The target was a RidA family protein from Acetobacteraceae, and the sequence used may be a single domain of it. Its binding site consisted almost entirely of loops, mixing hydrophobic side chains with glycines and charged residues.

Target sequence: MMPRALCPSGLSVPVGPYSHAVLAGGLIHVSGLLSLDGDGRLVGAGDAVAQARHIFGLLERILAGSGSDLRHVVKLTFFLTDLRDRFALNQVRSEIFDEWRPASTLVQVAGLIGDGTLMEIEAIATLAESPVS

The binder was an antibody Fv, which started as: VH: QVQLLQSGAELVRPGASVTLSCKASGYTSNIGLIHWVKQTPVRGLDWIGAFVALLGSRASNQKVKGRAILTADKSSSTAYMELRSLTSEDSAVYYCTRFDEDTGYFVWGTGTTVTVSS VL: DVLMTQTPLSLPVSLGGQASISCRSSQSLLNDGGDDNLEWYLQKPGQSPKLLIYKASNRASGVPDRFSGSGSGTDFTLKISRVETEDLGVYYCFQSLQVPLTFGGGTKLEIK

The predicted pose of the binder on its target:
Amino acid sequence: MMPRALCPSGLSVPVGPYSHAVLAGGLIHVSGLLSLDGDGRLVGAGDAVAQARHIFGLLERILAGSGSDLRHVVKLTFFLTDLRDRFALNQVRSEIFDEWRPASTLVQVAGLIGDGTLMEIEAIATLAESPVS
Amino acid sequence: QVQLLQSGAELVRPGASVTLSCKASGYTSNIGLIHWVKQTPVRGLDWIGAFVALLGSRASNQKVKGRAILTADKSSSTAYMELRSLTSEDSAVYYCTRFDEDTGYFVWGTGTTVTVSS
Amino acid sequence: DVLMTQTPLSLPVSLGGQASISCRSSQSLLNDGGDDNLEWYLQKPGQSPKLLIYKASNRASGVPDRFSGSGSGTDFTLKISRVETEDLGVYYCFQSLQVPLTFGGGTKLEIK
């Protein structure tokens, strides 16, 4: 089955040679997400909790468009510019992934694209079971 | 509500360059994702390109053949389009536009008329 | 690229009459959230395009209810009942699903 690029709502149109997410082989591959709104502006400047919450909100929207949700996330990869922000990130992810806990990688990077972006999060999720045929 | 104020009309010679500006109104320092659109009576509305100010990401229409350079100045909330190697076919009205998440639709700039004549 | 085909190119109408403008896209404009990324604009001479309809069917603030948008996916229609002189100008459909953003060729609404 051919890969399918997803067209999520609530994100700015991709400017560049990439998709926000691709469905292939029963898996949803989500591009690294930054804390941007649909206007392409930073949400939560200087606030790692706000950025994490916004990014997971974007992830949830992307997954919902394919009939999936955060409970079907199987892998998360976190890129931080400052490892001290892992505490804010872990606060948010503990709230979201209480019963279901994805495989996880967290690393510090030398930098992220865009001034004031504190983290980038990419994900892989499965499709949810179809509630209708 | 964001309003987009564009620079005034330009009269330029063929082969020259012109830089058009698009300033977001209000108290926002981040202009976001800006699109540029060209309009002529014959061809109507044509997308020129887009620039994501925060990321420095850009894309442009292949029809402009790399002649459009899109940038922004974050401190002034102003986007810029430099159009190089002008010909008479570049005579047009140029708009900037951006999506406004609060309203759910695009906001358009005031437009800049560029006239290329020898 | 998403091709936008708009018909007719010229639409003469009597004042008080009805107008109907068609816009077809070469691919669906429906995003995964169920919104059609299709807008309708009116442009009068010397002015910027003015938004009439967004997400295919929603009237923008201040737009009279004689303007209505319908359709989904690839086929969209703008209807204008009881045409007034203020309605004269060029109408455009516009897709924002993906770059390059693309426009219909325009429909000039004019008095018979």

Numbering is sequential along each chain, and binder residues are always labelled heavy or light. At the start, the light chain met the target around C7, S9 and V13. Heavy CDR-H2 covered target V15, L36, L42 and I113 to D115, while CDR-H1 and CDR-H3 faced the charged target loop from D37 to R41. Every structure and binding outcome here was computed, not measured.

## Candidate 1: heavy 31, light 32

The edits were heavy I31L and light D32Y. Heavy I31 only grazed target R41, whereas light D32 hydrogen-bonded to the backbone of target C7 and rested against G65. After these edits, the predicted affinity was far lower than that of the starting design. No reliable pose emerged, so any explanation is tentative, but a bulky tyrosine may not fit where aspartate held the target's backbone.

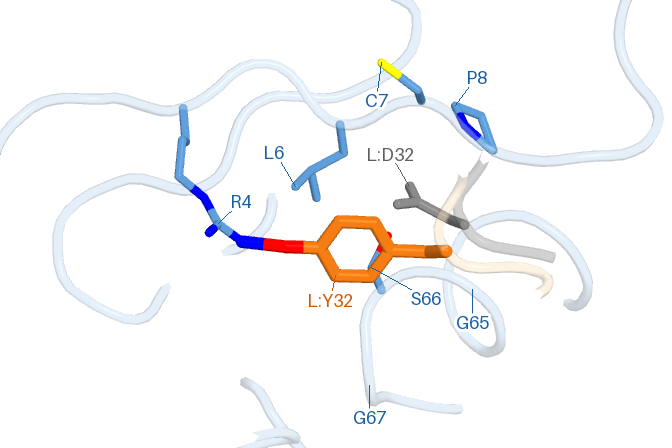
Light D32Y near target C7, P8 and G65, with the old side chain gray, the new one orange and target residues blue. In every panel, a dashed line is a polar contact in that particular model; the description keeps to bonds found in a majority of the models.

## Candidate 2: heavy 32 and 59

Heavy G32Q changed a glycine at the edge of target D39 to R41, and heavy A59G an alanine that brushed V15. The pair likely disfavored complex formation. The glutamine pressed against target D39 and the pose shifted, costing heavy L33 its backbone hydrogen bond to D39 and heavy L54 its contacts with L42 and G114. There may have been too little room for a side chain at heavy 32.

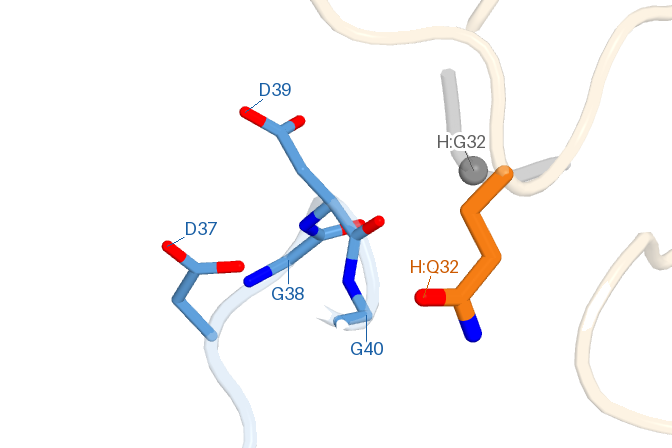
Heavy G32Q beside target D37 to G40, with the old binder laid onto the new pose.

## Candidate 3: heavy 32 and 99, light 31

This candidate combined heavy G32K, heavy F99Y and light N31D. Heavy G32 and heavy F99 lightly touched the target's D39 loop, and light N31 lay against C7 and S9. As far as binding the target went, the set was predicted to be highly detrimental. The complex could not be modelled with confidence. Crowding at heavy 32 was again plausible, though either other edit could have contributed.

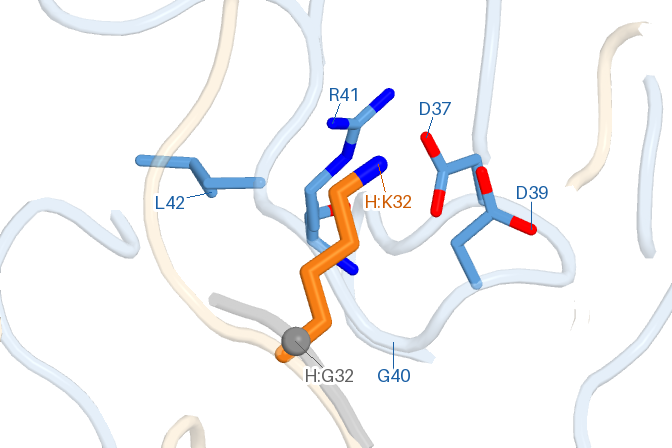
Heavy G32K near target D39, G40 and R41, with the variant laid onto the earlier design's pose.

## Candidate 4: heavy 33 and 106

Heavy L33I altered a residue that contacted target V15 and shared a backbone hydrogen bond with D39, while heavy F106Y altered one with no steady contact. With these edits, the predicted affinity was higher, making this the best design so far.

Heavy I33 kept both interactions and also nestled against target D39 and G40, while heavy Y106 just reached V13. Isoleucine branches closer to the backbone than leucine, which may have filled the space beside the loop better, although neither edit was tried alone.

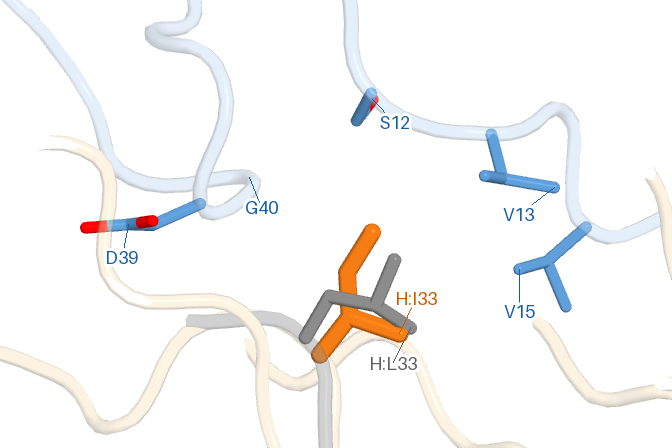
Heavy L33I among target V13, V15, D39 and G40.

## Candidate 5: heavy 33, 55 and 58

Heavy I33V, heavy L55G and heavy R58K were made on candidate 4. Heavy I33 spanned target V15, D39 and G40, heavy L55 leaned on I113, and heavy R58 skimmed V15. Together the edits likely disfavored complex formation. The valine kept only the backbone hydrogen bond, the glycine scarcely reached target I113, and the lysine stayed peripheral. Shortening two hydrophobic side chains probably left the interface underfilled.

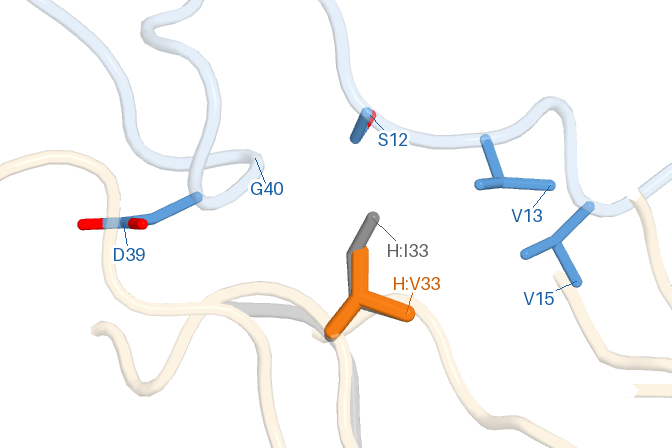
Heavy I33V near target V15, D39 and G40.

## Candidate 6: heavy 54 and 58

Heavy L54G removed a side chain seated among target L36, L42, G114 and D115, and heavy R58Q replaced a marginal contact with V15. For binding, the pair was predicted to be detrimental. The glycine made only faint contact, the glutamine made no steady one, and a salt bridge from heavy K74 to target D115 disappeared. Heavy L55 picked up target L34, L36 and G114, but apparently could not make up for the vacated hydrophobic patch.

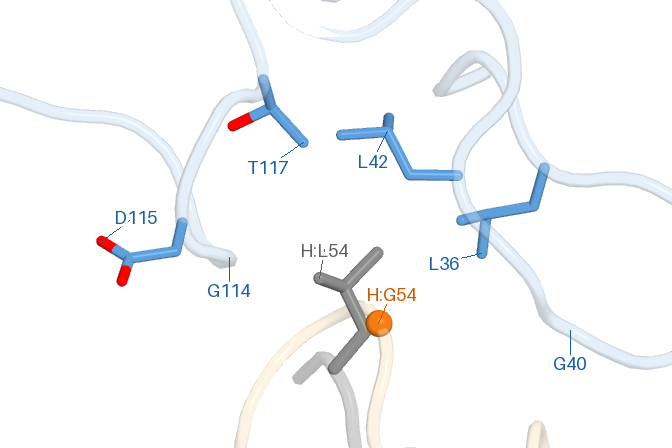
Heavy L54G near target L36, L42, G114 and D115.

## Candidate 7: heavy 33, 55 and 57

Here heavy I33V came with heavy L55V and heavy S57E. Heavy I33 bridged target V15 and the D39 loop, heavy L55 met I113, and heavy S57 lay just within reach of V15 and I113. After the edits, the computed affinity was lower than for the best design so far.

Heavy V55 held on to target I113, and heavy E57 gained contact with V15 and a hydrogen bond to the G16 backbone. Heavy V33, however, again lost the isoleucine's packing, which may have outweighed those gains.

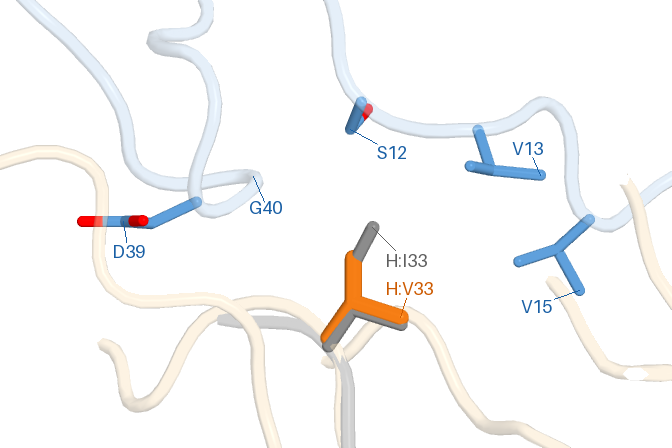
Heavy I33V between target V15 and the D39 to G40 segment.

## Candidate 8: heavy 99 and 102

Heavy F99A removed a ring lying on target G38, and heavy D102E lengthened a residue with no steady contact. These edits likely worked against complex formation. The alanine only grazed target D39, heavy E102 still found no partner, and heavy E101 lost its backbone hydrogen bond to D39. Glycine leaves the backbone exposed for a flat ring to cover, so the phenylalanine may have helped seat CDR-H3.

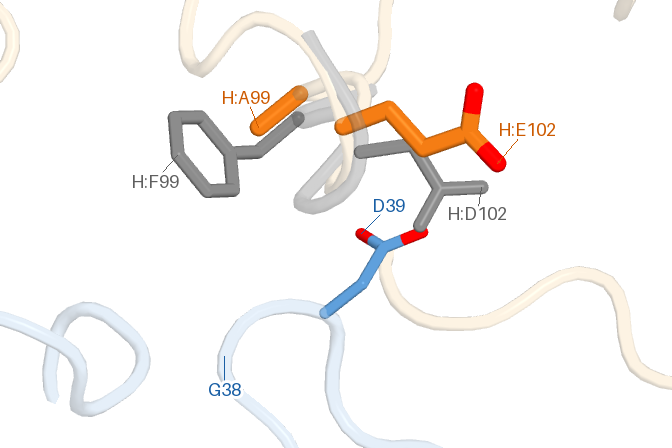
Heavy F99A and heavy D102E with target G38 and D39.

## Candidate 9: heavy 50 and 57, light 99

Heavy A50V, heavy S57I and light V99M each enlarged a side chain. Heavy A50 sat against target V15, heavy S57 brushed V15 and I113, and light V99 brushed V13 and P14. In terms of predicted binding, the combination was detrimental.

The valine still met target V15, the isoleucine reached I113, and the methionine covered V13 and V15. Meanwhile heavy N30 lost target R41, and light D32 lost P8 and G65 while gaining a salt bridge to R4. Extra bulk in the middle may have disturbed the edges of the interface.

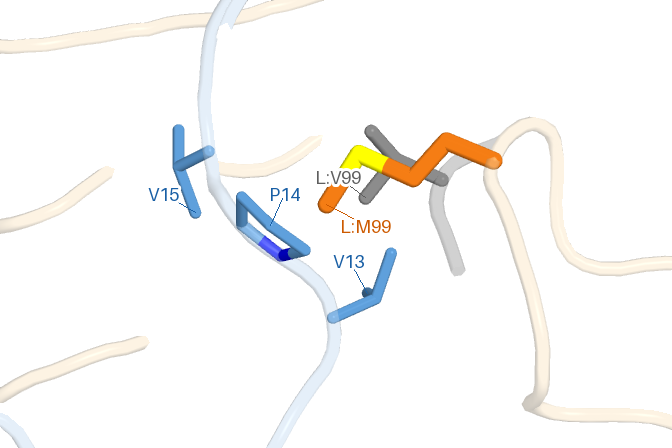
Light V99M beside target V13, P14 and V15.

## Candidate 10: heavy 33, 55 and 98

The edits were heavy I33W, heavy L55F and heavy R98N. Heavy I33 gripped target V15 and the D39 loop, heavy L55 touched I113, and heavy R98 formed a salt bridge with D39. Afterwards, the predicted affinity was far lower.

The pose moved. The tryptophan retained only target V15, the phenylalanine hardly touched I113, and the asparagine had no steady contact. Losing both the backbone hydrogen bond and the salt bridge to target D39 probably released that loop.

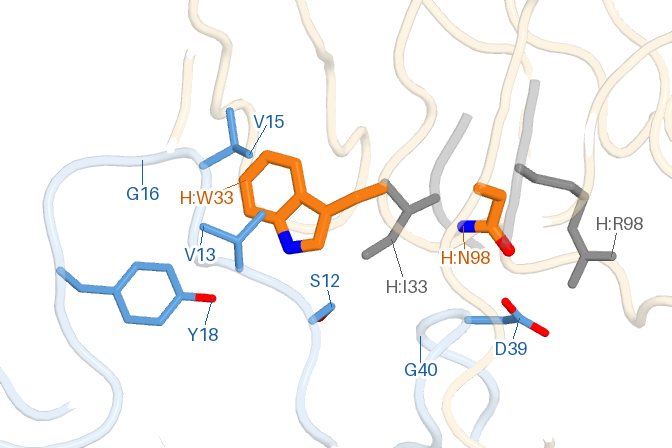
Heavy I33W and heavy R98N with target V15, D39 and G40.

## Candidate 11: heavy 32 and 54

Heavy G32E replaced the glycine bordering target D39 to R41, and heavy L54E the leucine among L36, L42, G114 and D115. The pair likely disfavored complex formation strongly. No trustworthy pose was obtained. Each glutamate would have put negative charge near a target aspartate, with one also crowding a glycine position and the other entering a largely hydrophobic patch.

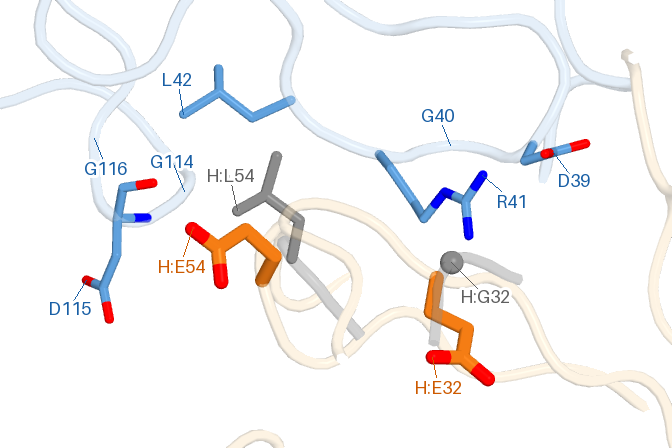
Heavy L54E and heavy G32E near target D39, L42 and D115, with the variant laid onto the earlier design's pose.

## Candidate 12: heavy 55 and 58, light 98

This candidate carried heavy L55Y, heavy R58L and light Q98K. Heavy L55 rested on target I113, while heavy R58 and light Q98 skirted V15 and V13, respectively. As far as binding went, the edits were predicted to be detrimental. The tyrosine kept target I113 and the other two remained marginal, but heavy L54 lost L36 and light D32 lost P8. The ring may have displaced its neighbor, though the contacts offered no firm explanation.

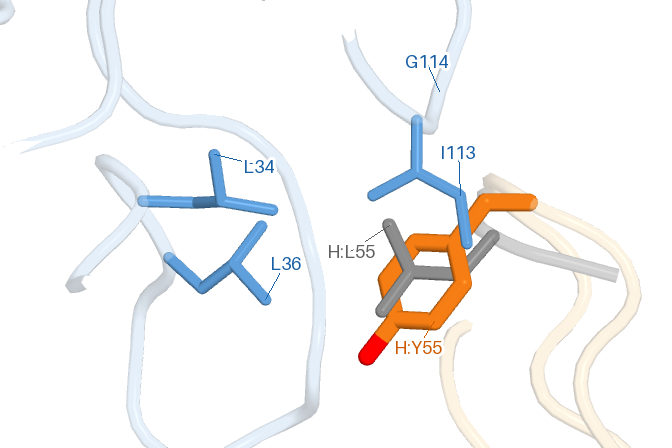
Heavy L55Y near target L34, L36, I113 and G114.

## Candidate 13: heavy 52 and 57

Heavy V52H changed a residue in contact with target V15, and heavy S57E one that lightly touched V15 and I113. After these edits, the computed affinity was higher, and this replaced candidate 4 as the best design so far.

The histidine reached target G40, the glutamate took up V15, and heavy L55 took over L36 from heavy L54. CDR-H2 may thus have covered both sides of the site more fully. Heavy S57E had also appeared in candidate 7, so its presence in a losing set had not ruled it out.

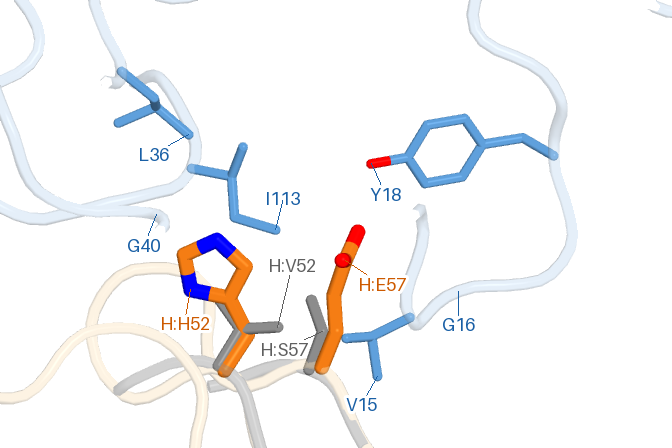
Heavy V52H and heavy S57E with target V15, G16, L36 and G40.

## Candidate 14: heavy 30 and 101

Heavy N30E and heavy E101A were made on candidate 13. Heavy N30 lay against target R41. Heavy E101 contacted target D37 and G38 and hydrogen-bonded to the loop, at the price of placing its charge near D37. The pair likely left complex formation about unaffected, and was not kept.

Heavy E30 stayed on target R41, and the alanine retained G38 and the backbone hydrogen bond to D39. Relief from repulsion may have balanced the lost side-chain hydrogen bond to G38.

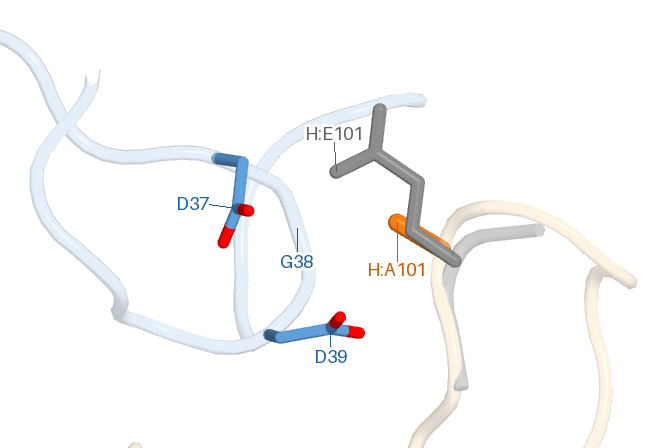
Heavy E101A beside target D37, G38 and D39.

## Candidate 15: heavy 30, 50 and 100

Heavy N30E was combined with heavy A50S and heavy D100N. Heavy N30 touched target R41, heavy A50 touched V15, and heavy D100 sat close to the like-charged D39. For binding the target, the set was predicted to be beneficial, and it became the best design so far.

The glutamate and serine kept their partners, while heavy H52 gained target V15 and light D32 regained P8. The neutral asparagine probably eased repulsion from target D39. Heavy E30 may also have complemented target R41, although no salt bridge appeared and no edit was isolated.

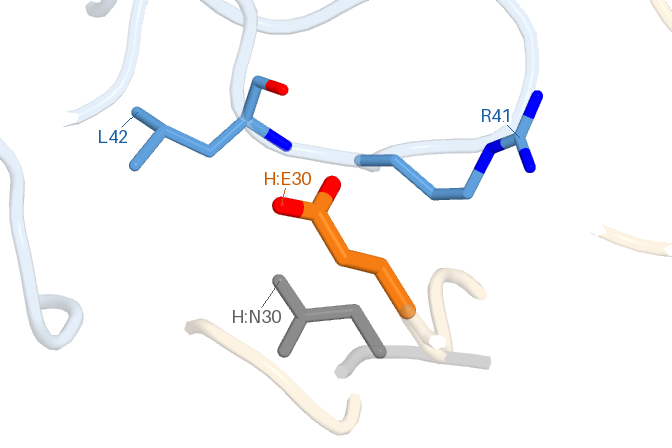
Heavy N30E beside target R41 and L42.

## Candidate 16: heavy 51 and 54

Heavy F51H and heavy L54V were made on candidate 15. Heavy F51 had no steady contact, and heavy L54 lay against target L42, G114 and D115. After the edits, the predicted affinity was about the same, so they were not carried forward. The histidine stayed clear of the target, while the valine met L36 and allowed a backbone hydrogen bond with D115. Unlike glycine or glutamate, a smaller hydrophobic residue seemed an adequate substitute.

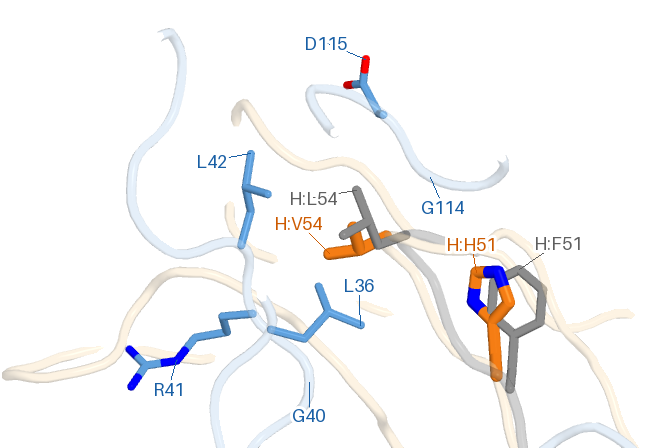
Heavy L54V and heavy F51H with target L36, L42, G114 and D115.

## Candidate 17: heavy 27 and 31

Heavy Y27H changed a ring resting on target R41, and heavy I31L a residue that only grazed it. These edits likely left complex formation essentially unaffected, and were not kept. The histidine lost target R41 and the leucine remained marginal, suggesting that this edge was forgiving. The tolerance of heavy I31L here also pointed to light D32Y as the likelier problem in candidate 1.

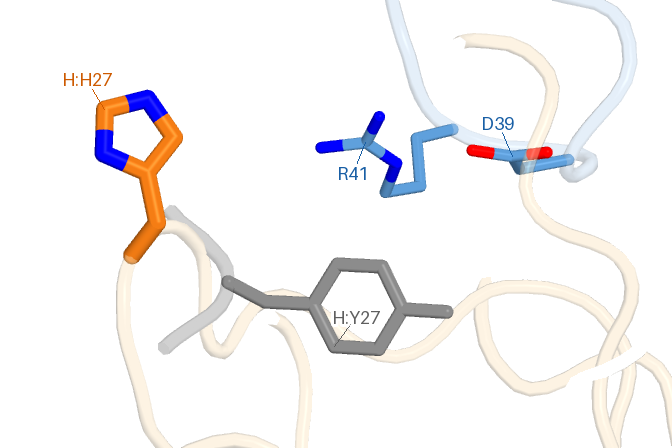
Heavy Y27H near target D39 and R41.

## What the target wants from a binder

Candidate 15 was the best design overall, with a confidently modelled interface and far better predicted binding than the start. It carried heavy N30E, L33I, A50S, V52H, S57E, D100N and F106Y, with the light chain unchanged.

Final sequences: VH: QVQLLQSGAELVRPGASVTLSCKASGYTSEIGIIHWVKQTPVRGLDWIGSFHALLGERASNQKVKGRAILTADKSSSTAYMELRSLTSEDSAVYYCTRFNEDTGYYVWGTGTTVTVSS VL: DVLMTQTPLSLPVSLGGQASISCRSSQSLLNDGGDDNLEWYLQKPGQSPKLLIYKASNRASGVPDRFSGSGSGTDFTLKISRVETEDLGVYYCFQSLQVPLTFGGGTKLEIK

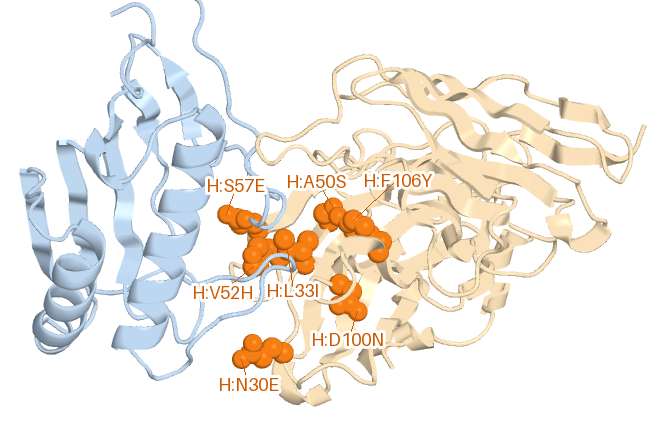
The whole final complex, with the target pale blue, the binder pale orange and side chains that differ from the start as orange spheres.

Because edits came in groups, the preferences at single positions are inferences. The predictions favored isoleucine at heavy 33, spanning target V15 and G40 while its backbone bonded to D39. Around it, they favored a small residue at heavy 50, histidine at heavy 52 and glutamate at heavy 57, all touching target V15. The patch formed by target L36, L42, I113 and G114 suited aliphatic side chains: leucine or valine at heavy 54 and leucine at heavy 55.

Along the charged target loop, the predictions favored glycine at heavy 32, phenylalanine at heavy 99 over G38, and a neutral residue at heavy 100 near D39. Heavy R98 was also retained, although its salt bridge was absent from the final model. Light N31 and light D32 held the target's C7 region and were best left in place.

The changes to avoid, according to the predictions, were long side chains at heavy 32, valine or tryptophan at heavy 33, glycine or an acid at heavy 54, and a bulky ring at heavy 55 or light 32. New contacts tended to help only when the hold on target V15 and the D39 loop survived.